Designing a minibinder against intraflagellar transport protein 81 homolog

The target is intraflagellar transport protein 81 homolog.

Target sequence: MSEQIKFIIQELNKEPFNKKFNLISFDSLRTDNLLQIVNDVFTEVDPKMKTDVRAEDPEQMVLKNLNFLRVLKYKPPETMDLSDFRQGLVTGEKSVIYHILEWILRRVPELKKNEHIWHNFL

Starting binder sequence: MKERLLELVLEFIEEEMEELGQIPSDDPLVKLLRKLIRDMKESLIEEFDENGVDEEEVRLFLQWMRFMFDFVKNRRKQ

Predicted complex (target, then binder):
Amino acid sequence: MSEQIKFIIQELNKEPFNKKFNLISFDSLRTDNLLQIVNDVFTEVDPKMKTDVRAEDPEQMVLKNLNFLRVLKYKPPETMDLSDFRQGLVTGEKSVIYHILEWILRRVPELKKNEHIWHNFL
Amino acid sequence: MKERLLELVLEFIEEEMEELGQIPSDDPLVKLLRKLIRDMKESLIEEFDENGVDEEEVRLFLQWMRFMFDFVKNRRKQ
Repeated sequence: MSEQIKFIIQELNKEPFNKKFNLISFDSLRTDNLLQIVNDVFTEVDPKMKTDVRAEDPEQMVLKNLNFLRVLKYKPPETMDLSDFRQGLVTGEKSVIYHILEWILRRVPELKKNEHIWHNFL
Repeated sequence: MKERLLELVLEFIEEEMEELGQIPSDDPLVKLLRKLIRDMKESLIEEFDENGVDEEEVRLFLQWMRFMFDFVKNRRKQ
């Protein structure tokens, strides 16, 4: 079992997310459910990001997510081709989404603390 | 030094916005990108000095800006 996936599940099961995932239920998530989890995590950092991903235009959602990741100064893995990262974000590839979730979940207090500053840097 | 980095960032954004302006403006994705960049530019000058921005942070920012512009340009419809 991946330590990355264990970490993500542990954090999602804690406050404020209070999900009730185990490895099986998390691995079985459909793409739209996984993307909603990403939005829930984004929303904890910045409440203005809250949306229903099933109601969003997929391309506009991707662009908004890219802009938010830029705002947070997220660093994609250096070994990942940027075109693969972009495509994975569009299609909801687990390898891309899990890296984003892990990165943010390790830094939630830091990201919330700096909300005012990085919003204005945009 | 920080003022110089801001100037370079603004020049890059203007060049990309000019190139983007060659695409028909009725594309909803192009409209969204323009809005995001415009909102950012309006606040950028006033608040750049308050952030501890160095060359690595500028490089990451420009990489993301390139990524966002390329996403919109590569999704362009006929």

All structures and binding outcomes described here are computed predictions, not measurements.

Step 1 changes the starting binder by Glu47Asp/Met68Val and is predicted to be strongly deleterious. Met68, in the binder's third helix, originally rests against target Leu63, Leu66 and Asn67, while binder Glu47 only grazes target Phe121. The variant cannot be placed reliably on the target, so its contacts offer no explanation. The starting design remains the running best.

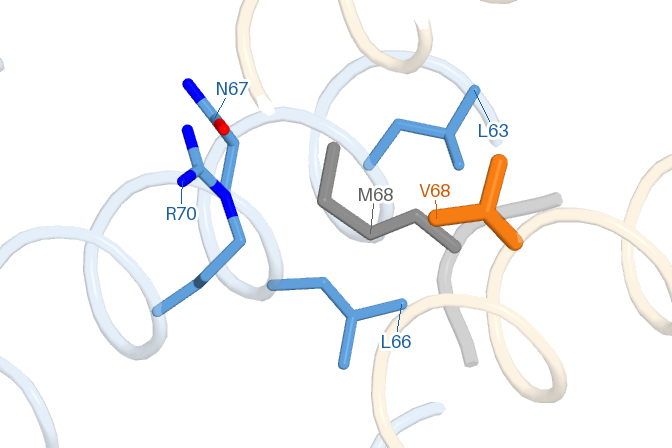
Met68Val beside target Leu63, Leu66 and Asn67, with the old side chain gray, the new one orange and target residues blue. Dashes in these pictures mark polar contacts in a single prediction; the discussion ignores those that don't recur across predictions.

Step 2, Leu36Phe/Trp64Leu, is also predicted to be strongly deleterious. Binder Leu36 normally meets target Leu63 and Asn67. Binder Trp64 sits among target Leu66, Leu69, Arg70, Tyr74, Pro76 and Phe85 and hydrogen bonds to the Tyr74 backbone. No dependable complex emerges, possibly because leucine cannot replace a broad aromatic ring, although either change could be responsible.

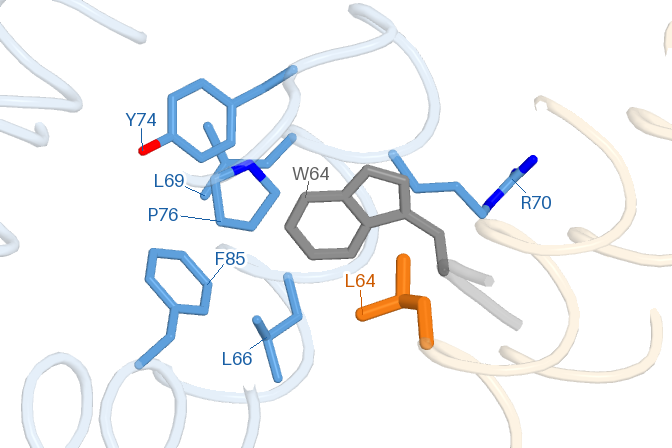
Trp64Leu among target Leu66, Leu69, Arg70 and Tyr74.

For Leu29Ala/Met68Arg, in step 3, the predicted effect is severely deleterious. Alanine truncates a side chain that touches target Glu59, Gln60 and Leu63, and arginine brings a charge toward target Leu63 and Leu66. Burying that charge may be costly, but the binding mode is too uncertain to tell.

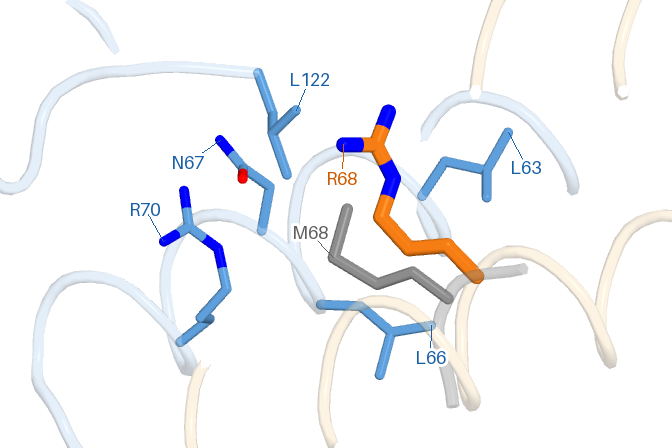
Met68Arg near target Leu63, Leu66, Asn67 and Arg70.

Step 4 introduces Trp64Tyr/Phe67Leu, which is predicted to be beneficial. Binder Tyr64 keeps most of tryptophan's contacts, including the hydrogen bond to the backbone of target Tyr74, but no longer reaches target Phe85. Binder Leu67 still covers target Leu82 and Phe85 and adds Leu66 and Arg86, while binder Phe71 leaves target Leu66. The two smaller side chains, a helical turn apart, may fit better together. Both enter the running best.

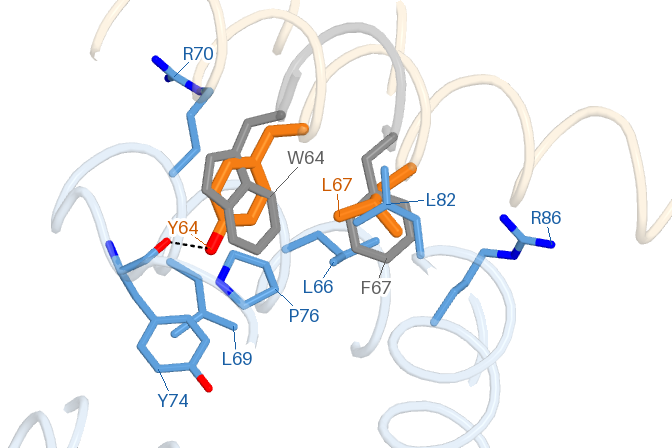
Trp64Tyr/Phe67Leu with target Leu66, Tyr74, Leu82 and Arg86.

In step 5, Leu29Asn/Leu60Tyr is predicted to be deleterious. Binder Asn29 hydrogen bonds to target Glu59 but gives up Gln60 and Leu63. Binder position 60 shifts from target Lys73 and Lys75 to Lys75 and Pro76. A new salt bridge between binder Glu56 and target Lys75 apparently does not offset the cost, and the pair is dropped.

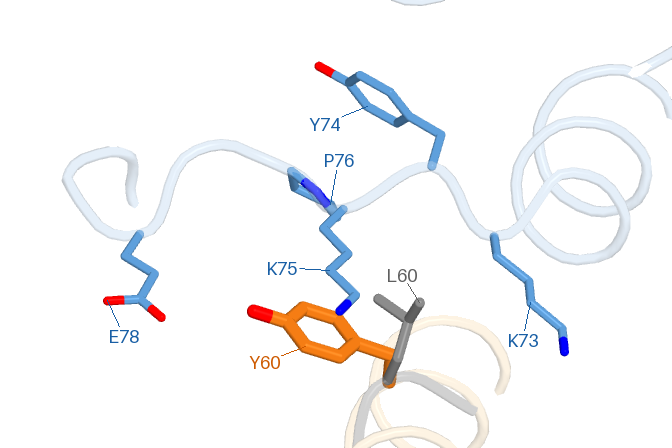
Leu60Tyr beside target Lys73, Lys75 and Pro76.

Step 6, Leu36Ile/Glu57Arg, is predicted to be neutral, leaving the running best unchanged. Isoleucine preserves the contacts with target Leu63 and Asn67. Arginine replaces a salt bridge to target Lys73 with neighboring positive charges, and tolerance of this reversal suggests that the bridge contributes little.

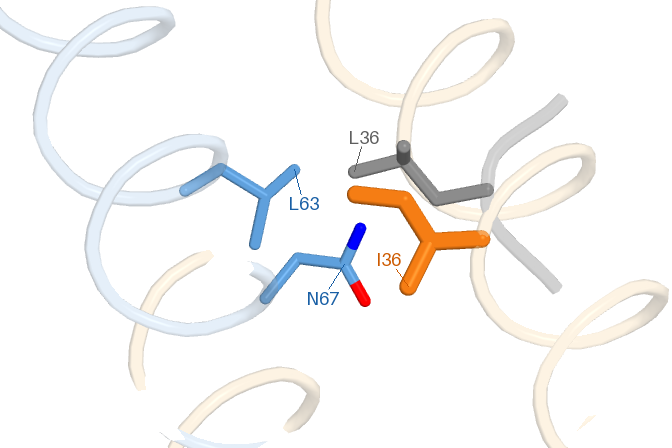
Leu36Ile next to target Leu63 and Asn67.

Tyr64Phe/Met68His follows in step 7 and is likewise predicted to be neutral. Without its hydroxyl, binder residue 64 loses the hydrogen bond to target Tyr74, and it also leaves target Leu66 and Pro76. Binder His68 keeps methionine's neighbors and hydrogen bonds to the backbone of target Asn67. Gains and losses may cancel, and neither change is kept.

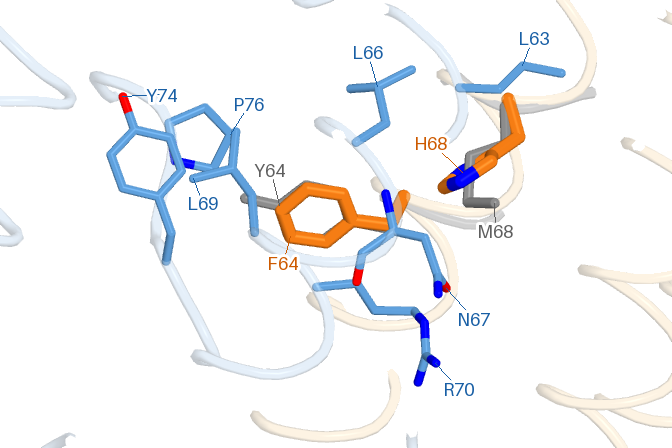
Tyr64Phe/Met68His with target Leu66, Asn67, Arg70 and Tyr74.

Step 8 tests Leu36Tyr/Phe71Met, with a neutral prediction that leaves the running best in place. Binder Tyr36 extends its reach to target Lys64. Binder Met71 stays against target Glu59, Val62 and Arg86 but loses Leu63 and Val90. A flexible nonpolar side chain seems acceptable at 71, at least alongside the larger residue at 36.

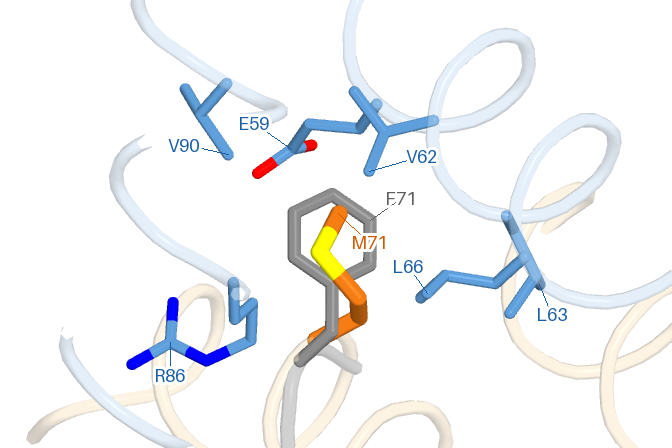
Phe71Met among target Glu59, Val62, Arg86 and Val90.

Step 9, Leu29Ile/Leu67Phe, is predicted to be deleterious. The restored phenylalanine trades target Arg86 for Pro76, binder positions 29 and 33 both lose target Leu63, and binder Phe71 loses target Arg86. Together with step 4, this hints that leucine suits position 67 better, though neither step isolates it.

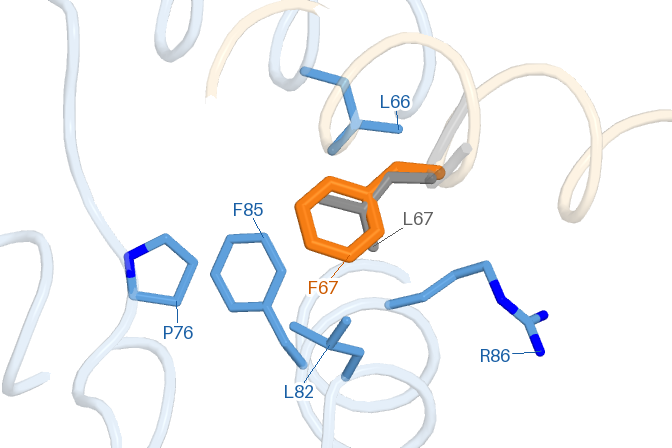
Leu67Phe near target Pro76, Leu82, Phe85 and Arg86.

With Leu32Phe/Arg75His, step 10 is predicted to be neutral and is not carried forward. Binder Phe32 meets target Gln60, Leu63 and Lys64 just as leucine does. Binder His75 offers target Glu59 a hydrogen bond in place of a salt bridge, which may be an adequate substitute.

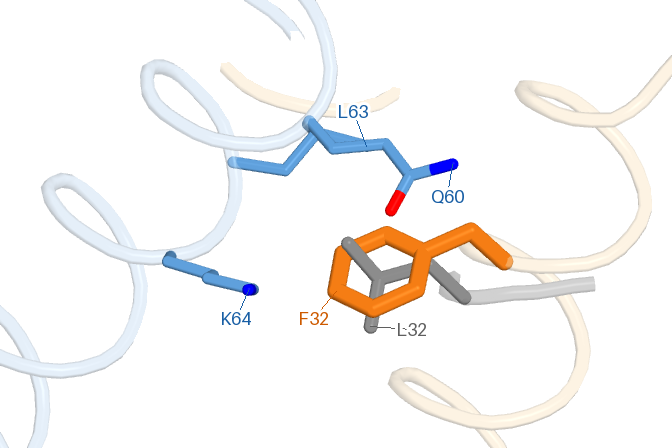
Leu32Phe beside target Gln60, Leu63 and Lys64.

Step 11 makes Met40Ile/Met68Val, again predicted to be neutral and set aside. Binder Ile40 still touches target Arg70, and the shorter binder Val68 holds target Leu63 and Leu66 while losing Asn67. Valine can therefore be tolerated at 68 in this setting, unlike in the combination of step 1.

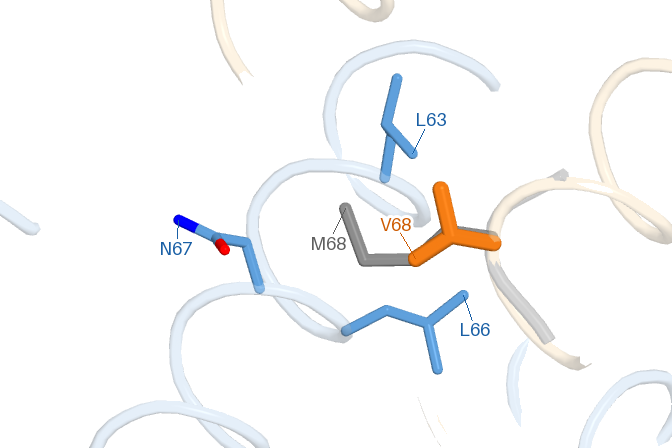
Met68Val with target Leu63, Leu66 and Asn67.

In step 12, Tyr64Val/Phe71Lys is predicted to be strongly deleterious. No reliable bound arrangement remains. Valine removes the ring lying among target Leu66, Leu69 and Pro76, and lysine puts a charge where phenylalanine meets target Val62, Leu63 and Val90. Either change could disrupt the nonpolar core of the interface.

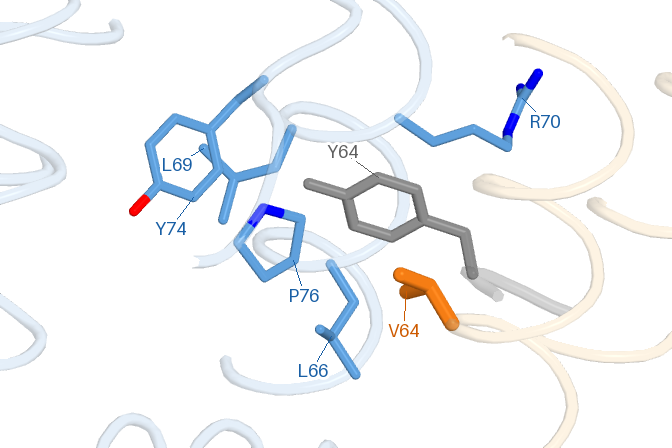
Tyr64Val, overlaid on the earlier design's pose, near target Leu66, Leu69 and Pro76.

Step 13, Leu32Thr/Met68Val, has a neutral predicted effect, so the running best stands. Binder Thr32 leaves target Lys64 but hydrogen bonds to Gln60, and binder Val68 again loses target Asn67. Binder Leu33 and Leu36 also part from target Leu63, suggesting some latitude in how the binder's second helix sits.

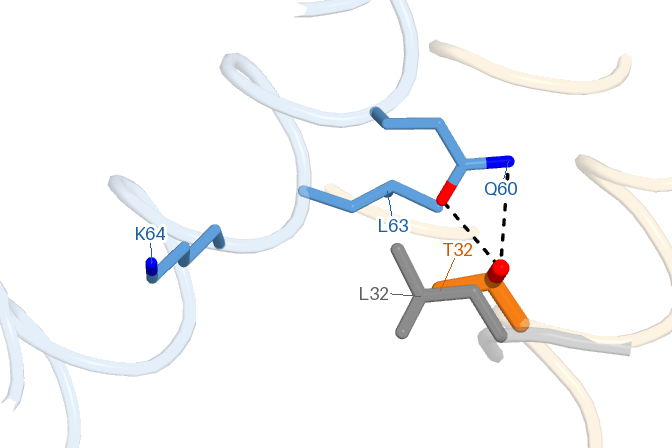
Leu32Thr next to target Gln60, Leu63 and Lys64.

Leu32Ile/Phe71Lys, in step 14, is predicted to be severely deleterious. The binder again has no well-defined placement. Since position 32 accepts phenylalanine and threonine in other pairs, suspicion falls on the lysine, whose charge would be poorly accommodated by target Val62, Leu63 and Val90.

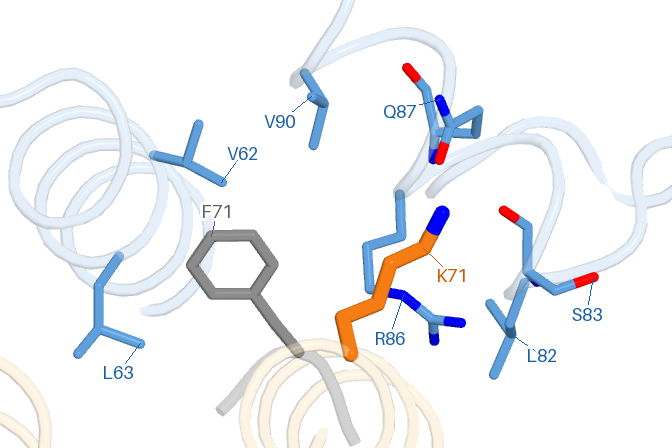
Phe71Lys, overlaid on the earlier design's pose, near target Val62, Leu63, Arg86 and Val90.

Step 15 pairs Leu36Ile/Glu57Asp and is predicted to be neutral. Binder Ile36 retains target Leu63 and Asn67, and the shorter aspartate still forms the salt bridge to target Lys73. The chemistry is largely preserved, and neither change is adopted.

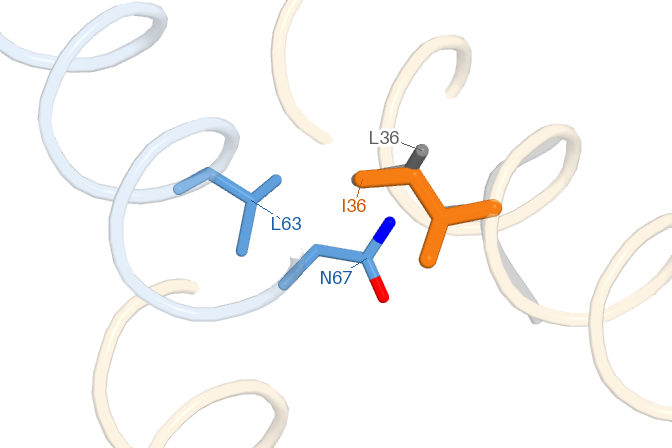
Leu36Ile with target Leu63 and Asn67.

In step 16, Leu29Val/Asn74Glu is predicted to be beneficial and becomes the running best. Binder Asn74 only brushes target Arg86, whereas glutamate forms a salt bridge with it. Binder Val29 keeps target Glu59 but loses Gln60 and Leu63, and binder Arg76 gains a salt bridge to target Glu59. The added charge pairs plausibly explain the gain, though the changes are not separated. Lost contacts at 29 now look insufficient to explain steps 5 and 9.

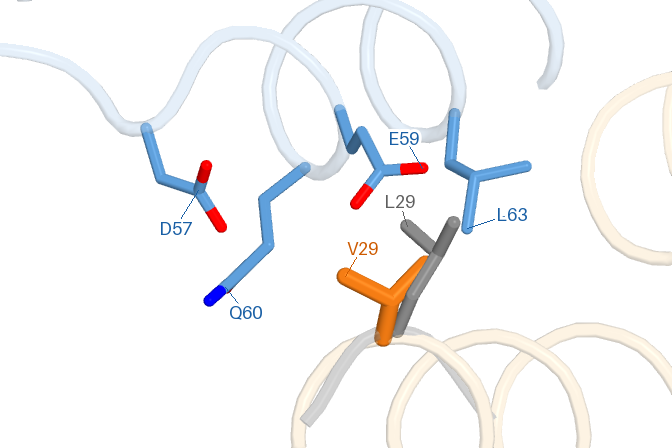
Leu29Val beside target Asp57, Glu59, Gln60 and Leu63.

Step 17, Phe71Arg/Arg76Lys, is predicted to be strongly deleterious against this new running best. Binder Arg71 pairs with target Glu59, but abandons target Val62, Leu63 and Val90 and lies close to the like-charged target Arg86. Binder Lys76 fails to maintain the bridge to target Glu59. Lost nonpolar contact and poorer charge pairing may both contribute.

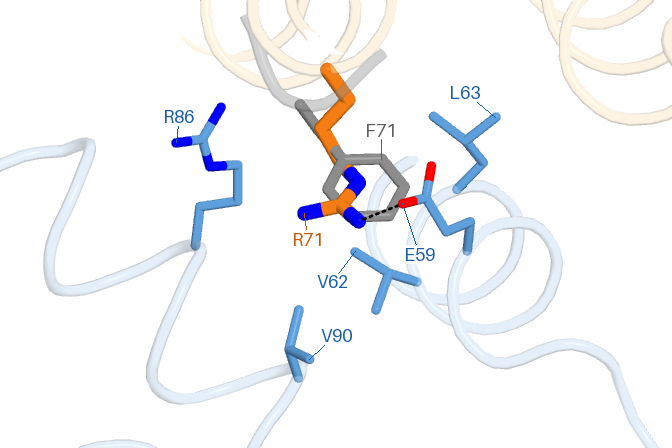
Phe71Arg among target Glu59, Val62, Arg86 and Val90.

For Met68Val/Arg76Gln, step 18 gives another strongly deleterious prediction. Binder Val68 loses target Leu63 and scarcely reaches Leu66, while binder Leu36 and Val72 also leave target Leu63. Uncharged glutamine cannot keep the salt bridge to target Glu59. Valine is tolerated in steps 11 and 13, so the loss of binder Arg76 may matter here, alone or together with the looser fit.

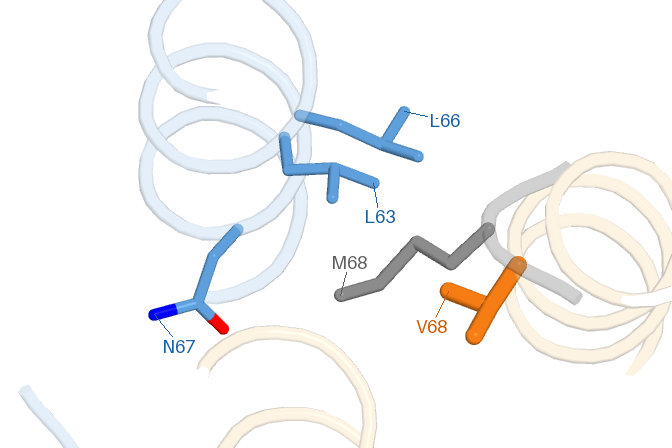
Met68Val near target Leu63, Leu66 and Asn67.

Step 19 applies Tyr64Trp/Asp70Gln and is predicted to be strongly deleterious. Tryptophan keeps the backbone hydrogen bond to target Tyr74 and regains Phe85, and binder Gln70 hydrogen bonds to target Arg86, so the contacts do not readily explain the decline. Binder Leu67 does lose target Leu66, perhaps through crowding, and a negative charge beside target Arg86 disappears.

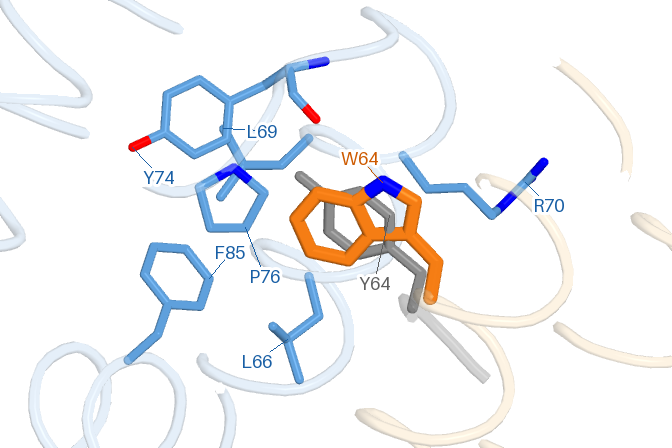
Tyr64Trp among target Leu66, Tyr74, Pro76 and Phe85.

The best design overall comes from step 16. It carries Leu29Val/Trp64Tyr/Phe67Leu/Asn74Glu, a combination predicted to be strongly beneficial relative to the start, and its interface is modelled with confidence.

Final binder sequence: MKERLLELVLEFIEEEMEELGQIPSDDPVVKLLRKLIRDMKESLIEEFDENGVDEEEVRLFLQYMRLMFDFVKERRKQ

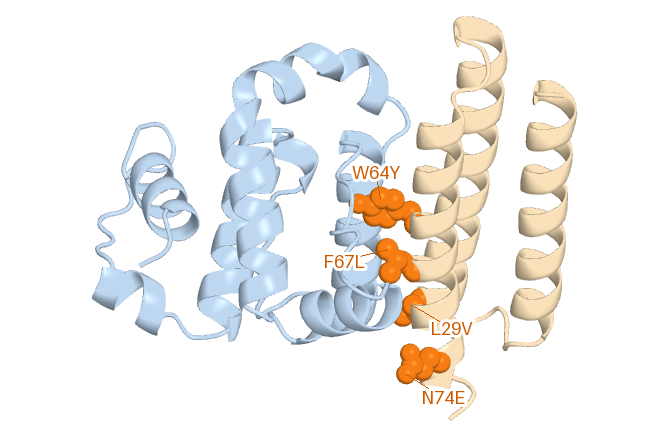
The final complex, with the target pale blue, the binder pale orange and side chains that differ from the start as orange spheres.

The predictions favor a binder whose third helix lays a nonpolar face, formed by positions 64, 67, 68 and 71, across target Val62, Leu63, Leu66, Leu69, Leu82, Phe85 and Val90. Position 64 appears to need an aromatic ring, and tyrosine there with leucine at 67 fares best. Phenylalanine suits 71, with methionine tolerated in one pairing. Methionine is the safest choice at 68, where histidine is tolerated once and valine gives mixed results. The binder's second helix supports this face more permissively, accepting varied side chains at 32 and 36.

Around this core, the predictions favor complementary charges: binder Asp70 and Glu74 near target Arg86, and binder Arg75 and Arg76 near target Glu59. The charge at binder position 57 seems less important. Although every change is tested as part of a pair, the predictions argue against lysine or arginine at 71, arginine at 68, aliphatic residues at 64, and replacing binder Arg76 once it pairs with target Glu59.